# Exploring a minibinder for hypoxanthine phosphoribosyltransferase

The target is hypoxanthine phosphoribosyltransferase: MEHGIERVLISEQEIEAVVARLGREITAAYQSVEQLDLVVVGLLRGSFMFMADLVRQIKLPMVVDFLTVSSYGAGTVSSGNVKVVMDLDQSIEGKDILMVEDIIDTGHTFNKIIGLIRHRRPRSLKICTFLSKPSRRLVEVPIDFCGLTIPDEFACGYGLDHAQKYRNLPYVGVLEPALIKGQ

The starting minibinder, our first baseline: VTDFRKLSLPALILMGAFPARDPALMAALERGLDAFEAGRKDEARAIFEELLERLADDPEFRRRYR

The two are predicted to dock like this:
């Protein structure tokens, strides 16, 4: 186990099983859509490890893309203000959009992103998150595919970093409390 | 798809999302993402193409993308 990790929260094997399940659920949800035009959009950076595994489990033709936003604002915690830092490569009007996120906690930032995407008039919009922290939830978010619900822990690994560390762990760990203070 | 030079940049990024233990590979990944987020797409592509060439001989990577 990596130094600074208190315990394993979600093992590599559990992640594999969750991703396989999500892939089947997503495939089933879209398999009957006439002239499917699926664009799977990840939010950098935390989601990219999850998305890489997930798209290999979705048995549908798709285009993959990324969106990068910043939490621009004076607030210390999720102010809800967002700026698009790096936008999608193409128009999504009339297309079927699956948004992929690593973790949804308060929902403020993600709710704003959903609004931005809906304004571009896709034919459909569905939301997939690897992790959900409902104990931290402050605004309702329509999650169509949820990997796991986790307690209010400082999770890292599998794309989730802490101070640019742990992102490459093949599992999700709980960060030792002492390291949180040193941020 | 077997020739990653024909992949879209987002697809290259996803292939590069590999849990490498080599700090140099992780640093390259982070540099590639920095360039991408800054809109420097040609630079990002070059970084990810080089990263994937270094990963191509990794047995675990080959199993993932056989």
């Amino acid at each position: 186990m990596e130094h600074g990790i208190e315990r394993v929260l979600i093992s590599e094997q559990e992640i594999e099983a969750v991703v396989a399940r999500l892939g089947r659920e997503i495939t089933a949800a879209y398999q009957s859509v006439e002239q499917l035009d699926l664009v799977v959009v990840g939010l950098l950076r935390g989601s990219f490890m999850f998305m890489a595994d997930l798209v290999r489990q979705i048995k549908l033709p798709m285009v993959v893309d990324f969106l990068t936003v910043s939490s621009y604002g004076a607030g210390t915690v999720s102010s809800g203000n967002v700026k698009v830092v790096m936008d999608l490569d193409q128009s999504i009007e009339g297309k079927d959009i699956l948004m992929v996120e690593d973790i949804i906690d308060t929902g403020h930032t993600f709710n704003k992103i959903i609004g931005l995407i809906r304004h571009r008039r896709p034919r459909s919009l569905k939301i997939c998150t690897f992790l959900s922290k409902p104990s931290r939830r402050l605004v309702e978010v329509p999650i169509d595919f949820c990997g796991l619900t986790i307690p209010d822990e400082f999770a890292c690994g599998y794309g989730l970093d802490h101070a640019q560390k742990y992102r490459n762990l093949p599992y999700v760990g709980v960060l030792e409390p002492a390291l949180i203070k040193g941020q | 798809v077997t020739d990653f030079r024909k992949l879209s940049l987002p697809a290259l990024i996803l292939m590069g999302a590999f849990p490498a233990r080599d700090p140099a590979l992780m640093a390259a990944l982070e540099r590639g993402l920095d360039a991408f987020e800054a809109g420097r797409k040609d630079e990002a592509r070059a970084i990810f193409e080089e990263l994937l060439e270094r990963l191509a001989d990794d047995p675990e990577f080959r199993r993932r993308y056989r």

All structures and effects on binding here are computed, so treat them as plausible estimates rather than measurements.

## Design 1: I13W and R64N

What happens when the binder takes a bulky tryptophan in helix 1 and a neutral asparagine in helix 4?

Result: Predicted affinity is much lower. In the baseline, binder I13 rests against target F66, and binder R64 forms a salt bridge with target D53. The variant cannot be placed reliably, so crowding and lost charge pairing are only possible explanations.

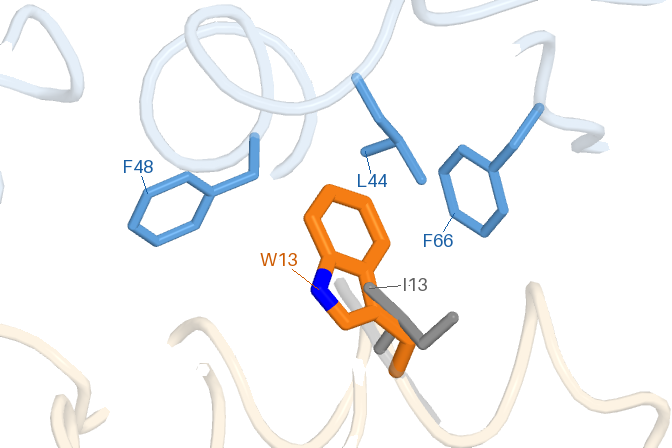
I13W near target L44, F48 and F66, with the old side chain gray, the new one orange and target residues blue. Here and below, any dashes link polar atoms that lie close in one sampled model; the discussion ignores those that don't recur across predictions.

## Design 2: E30W and R64F

How do aromatic rings fare in place of charges in binder helices 2 and 4?

Result: The design ranks lower. Binder W30 lies against target R45 and R167, and binder F64 against target R56, but the salt bridges of the old residues are gone. Binder A20 also loses its backbone hydrogen bond to target N168. Either change could be responsible.

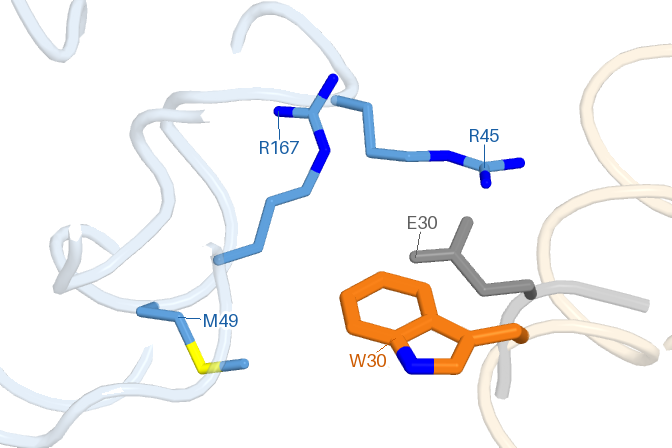
E30W beside target R45, M49 and R167.

## Design 3: P10V and D34S

What if a proline in binder helix 1 becomes valine, and an aspartate in helix 2 becomes serine?

Result: The changes are predicted to destabilize the complex greatly. In the baseline, binder P10 sits on the target strand at V64, D65 and F66, while binder D34 pairs with target R45. No dependable binding arrangement emerges for the variant; the rigid ring, the negative charge or both may matter.

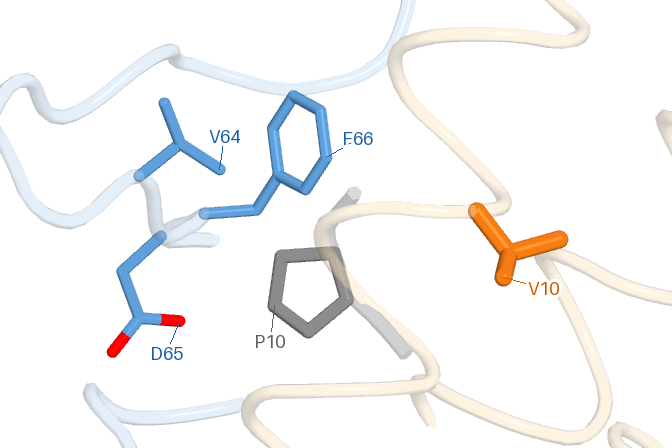
P10V laid onto the baseline pose, by target V64, D65 and F66.

## Design 4: L14M and E30L

What follows from a flexible methionine in binder helix 1 and a leucine in helix 2?

Result: The predicted effect is strongly negative. Binder L14 fits a hydrophobic patch of target M51, A52, V64 and F66. Methionine reaches target V55 but leaves M51 and F66, perhaps fitting less snugly. Binder L30 gives up the glutamate's salt bridges and only grazes the target.

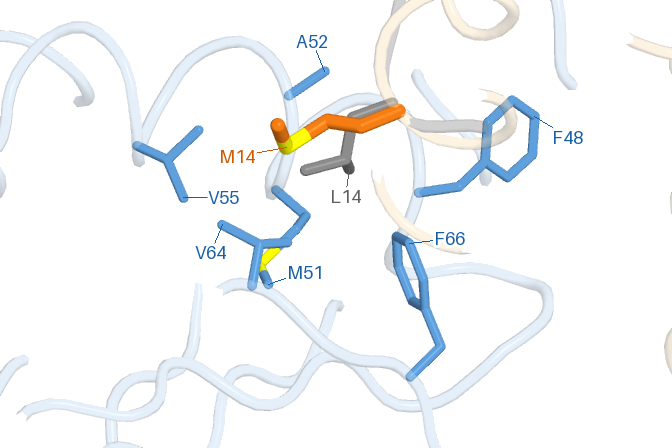
L14M among target M51, A52, V55, V64 and F66.

## Design 5: E30V and R64V

Does a small, branched valine at both of these charged binder positions help or hurt?

Result: Predicted affinity is lower. The valine at binder position 30 only brushes target R45, and the one at 64 touches target R56 but cannot pair with D53. Binder A17 also loses target M49, and binder A20 its hydrogen bond. The valines seem to offer little in return for the lost salt bridges.

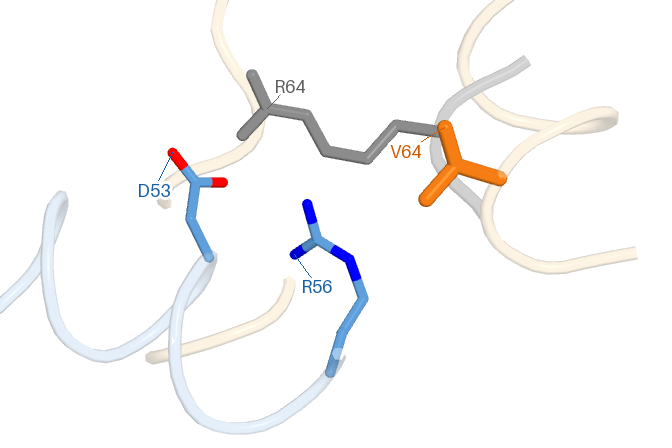
R64V beside target D53 and R56.

## Design 6: A17F and R64A

Suppose binder helix 1 gains a phenylalanine while helix 4 has an arginine trimmed to alanine: what would you expect?

Result: This pair is predicted to diminish binding sharply. Binder A17 nestles against target F48 and M49, whereas phenylalanine keeps only F48. Binder A64 makes no lasting contact. Contacts shift at binder P10, A20 and L33 too, suggesting that the ring may disturb the fit, though its effect is not isolated.

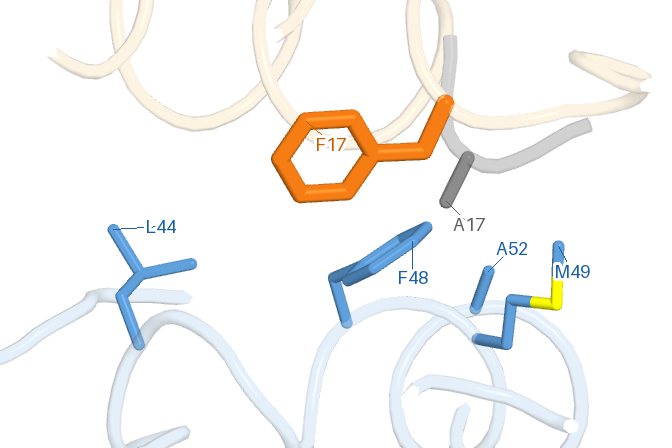
A17F with target L44, F48, M49 and A52.

## Design 7: P19V and F36D

How does the binder respond to valine in helix 1 and aspartate in helix 2?

Result: It ranks far lower. Binder P19 only skims the target in the baseline, but binder F36 lies against target L44, F66 and M86. A charge would plausibly suit that greasy patch poorly, although the variant's placement is too uncertain to confirm this.

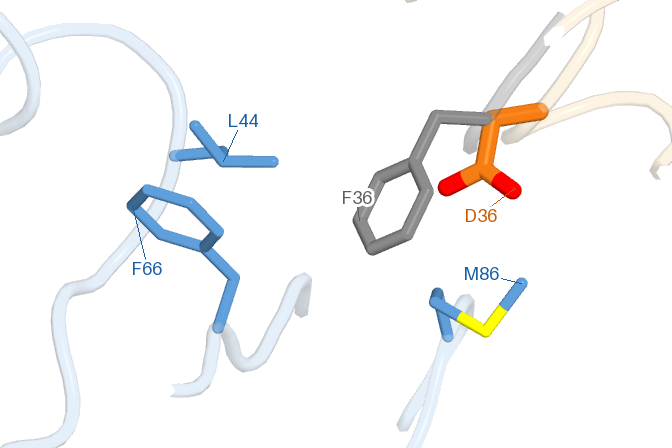
F36D laid onto the baseline pose, near target L44, F66 and M86.

## Design 8: L29I and L33V

What about exchanging two leucines in binder helix 2 for closely related hydrophobic residues?

Result: The predicted effect is negative. Binder L29 leans on target F48, which isoleucine hardly reaches. Binder L33 spans target L44, R45 and F48, while the shorter valine retains only R45. Reduced hydrophobic contact may explain this, and both new residues generally suit helices less well than leucine.

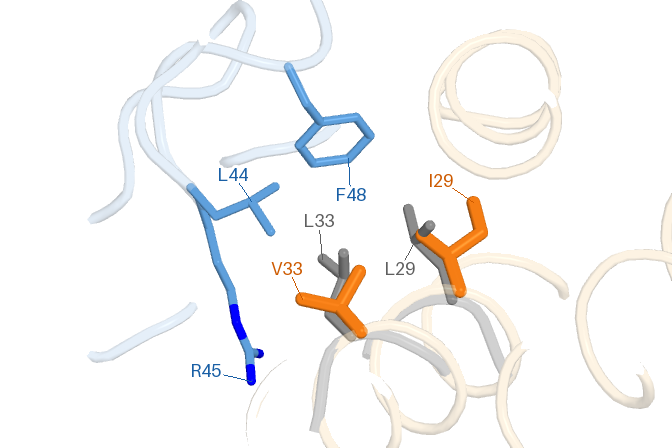
L33V and L29I by target L44, R45 and F48.

## Design 9: A11R and E30M

What comes of putting arginine in binder helix 1 and methionine in helix 2?

Result: Predicted affinity is higher, and this design becomes the baseline. Binder R11 rests on target V64, which alanine scarcely reaches. Binder M30 trades the glutamate's salt bridges for packing against target F48 and R167. Unlike tryptophan, leucine and valine here, methionine reaches F48. That may help, but the credit could belong to either change.

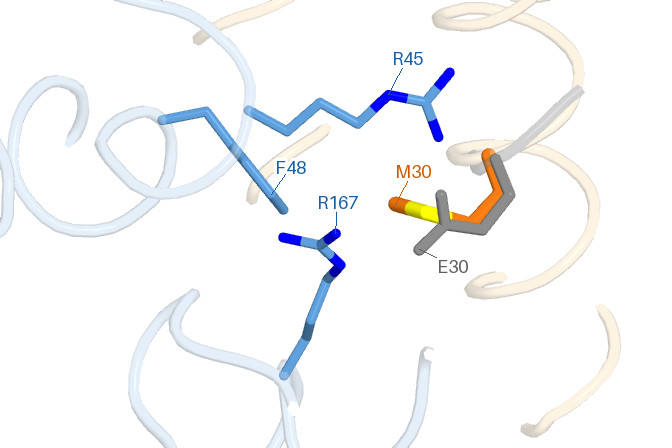
E30M with target R45, F48 and R167.

## Design 10: K6S and L55H

What do serine in an early binder loop and histidine in helix 3 do?

Result: They are predicted to stabilize the complex, and both join the baseline. Neither position touches the target consistently, before or after, so direct contacts do not explain the gain. Elsewhere, binder L14 and A20 pick up target V55 and F48 respectively, and binder E37 gains a hydrogen bond to target T68, possibly through a subtle repositioning.

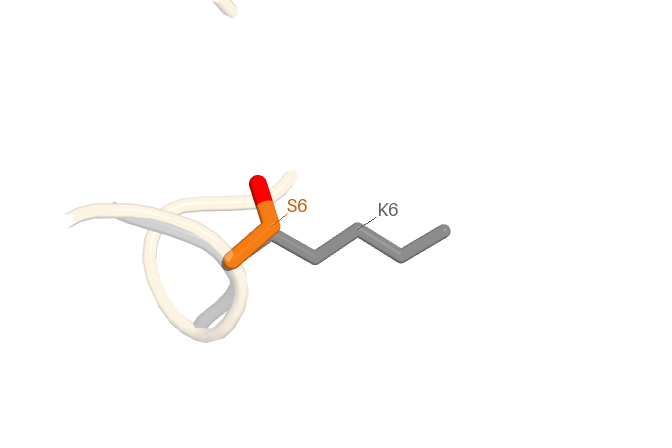
K6S, with no target residue close enough to draw.

## Design 11: L14Y and E37W

Which way do tyrosine in binder helix 1 and tryptophan in helix 2 move the prediction?

Result: Predicted affinity is far lower, and the variant has no trustworthy pose. Tyrosine may be too large or polar for the hydrophobic site of binder L14. Tryptophan, meanwhile, removes the carboxylate of binder E37, a residue that bonds to target R45 and T68.

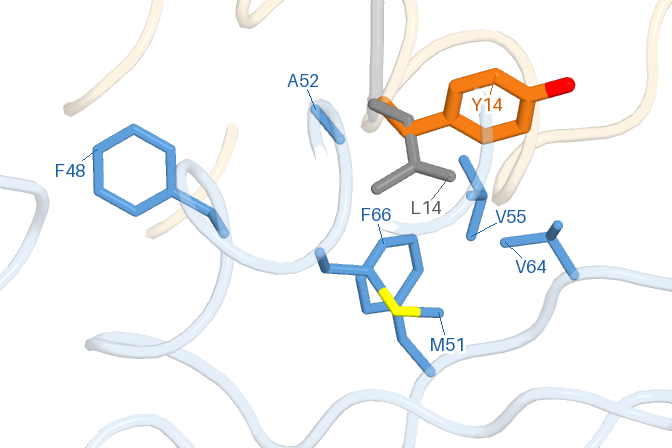
L14Y among target M51, A52, V55, V64 and F66.

## Design 12: A20L and L33Q

What if binder helix 1 gains a leucine while helix 2 trades one for glutamine?

Result: The design ranks much lower. In the baseline, binder A20 sits against target F48, and binder L33 against target L44 and R45. Extra bulk at the first site or polarity at the second could interfere, but the modelled complex is too uncertain to say.

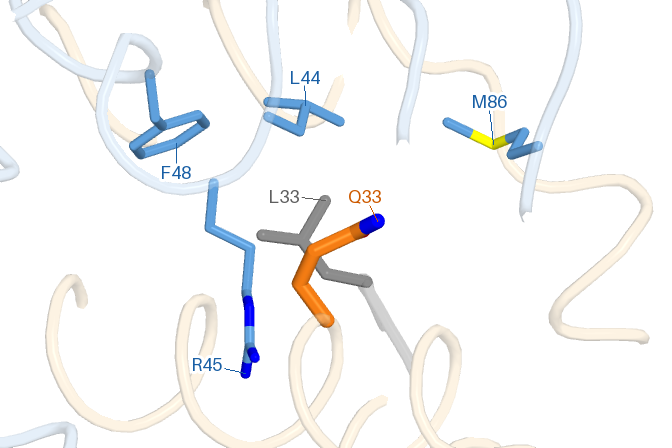
L33Q near target L44, R45, F48 and M86.

## Design 13: I13L and L14Y

How does tyrosine at binder position 14 fare when its helix 1 neighbour becomes leucine?

Result: The combination is predicted to diminish binding greatly. Binder L13 keeps target F66 and adds L44, but binder Y14 loses target M51. Binder R11 lets go of target V64 and a hydrogen bond to the M62 backbone, and binder A20 leaves target F48. Both designs with Y14 fall far, which implicates tyrosine without isolating it.

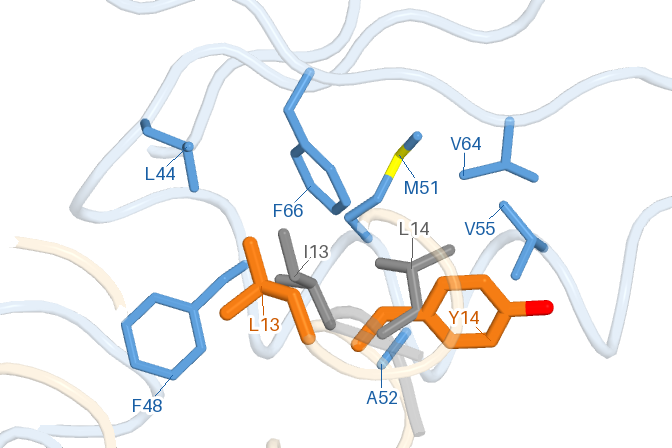
L14Y and I13L with target L44, M51, A52, V64 and F66.

## Design 14: L33Y and E37H

What is the effect of two rings, a turn apart on binder helix 2?

Result: They are predicted to destabilize the complex severely. Binder Y33 contacts target F48 instead of L44 and R45. Binder H37 stays against target T68 but lacks the glutamate's hydrogen bond and its salt bridge to R45. Binder R11 and L14 lose contacts as well, so the disturbance appears to reach helix 1.

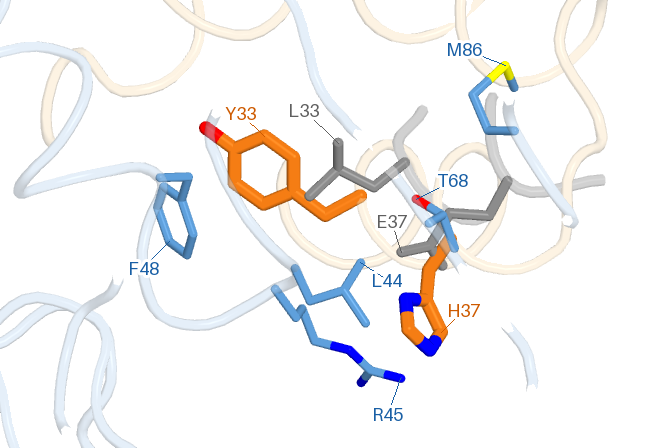
E37H and L33Y beside target L44, R45, F48 and T68.

## Design 15: R21A and F36E

What happens when binder helix 1 loses a positive charge and helix 2 gains a negative one?

Result: Predicted affinity is much lower. Binder R21 has only glancing contacts, which alanine drops. Binder E36 keeps target M86 but loses L44 and F66, and binder R11 and A20 also lose contacts. As with F36D, an acid seems a poor match for this nonpolar surface.

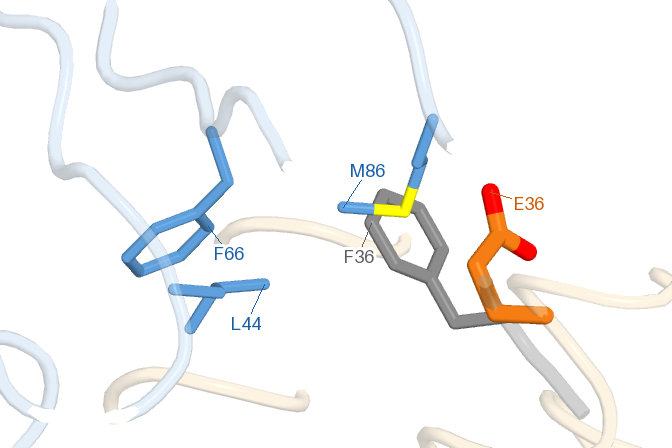
F36E by target L44, F66 and M86.

## Design 16: L25N and L29T

How do polar residues fare in place of two leucines in binder helix 2?

Result: The pair is predicted to boost binding, and both changes are kept. Binder T29 meets target F48, which L29 no longer steadily touches in this baseline, while binder position 25 stays off the interface. Yet binder R11 loses its hydrogen bond to target M62, and binder L14 and M30 lose target V55 and F48 respectively, so the contacts do not fully explain the gain.

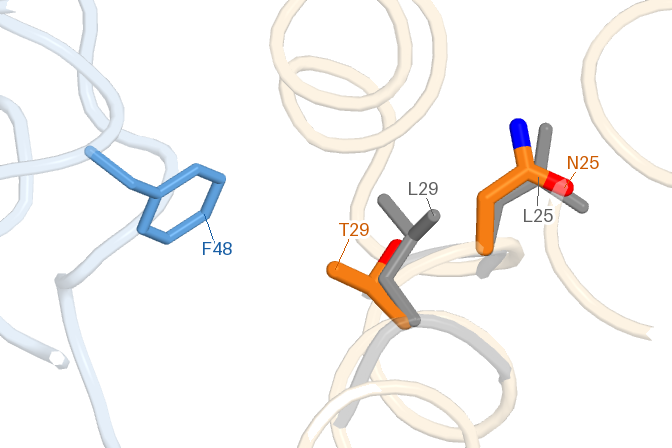
L29T and L25N with target F48.

## The final design

Design 16 is the best overall. It carries K6S, A11R, L25N, L29T, E30M and L55H, ranks far higher than the start and has a confidently predicted interface.

Its sequence: VTDFRSLSLPRLILMGAFPARDPANMAATMRGLDAFEAGRKDEARAIFEELLERHADDPEFRRRYR

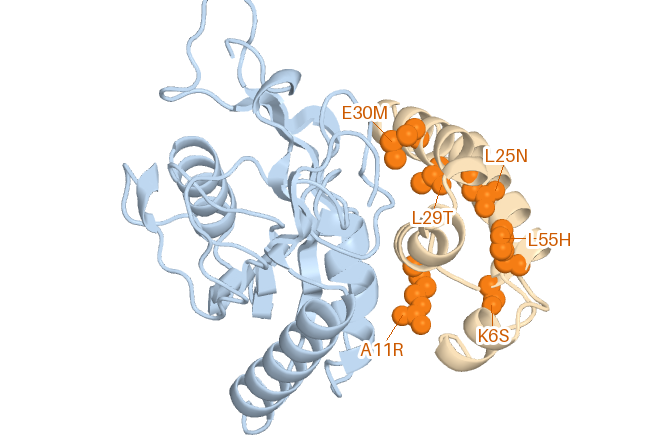
The final complex, with the target pale blue, the binder pale orange and side chains that differ from the start as orange spheres.

## What this target wants from a binder

The predictions favor a closely fitted hydrophobic centre. On binder helix 1, rigid P10 and aliphatic I13 and L14 cover the target around M51, A52, V64 and F66, while small A17 and A20 meet target F48. On helix 2, binder L33 supplies a nonpolar side chain for target L44 and R45, and binder F36 an aromatic ring for target L44, F66 and M86.

Around that centre, the favored design has complementary charges: binder D34 and E37 for target R45, binder K41 for target D89, and binder R64 for target D53. Binder position 30 can give up its salt bridges, at least as methionine alongside R11, and position 29 accepts threonine alongside N25.

Because every change comes paired with another, single-position lessons remain inferences. Still, the predictions argue against aromatic bulk at binder positions 13, 14, 17 and 37, against acids at 36, and against replacing L33 or R64.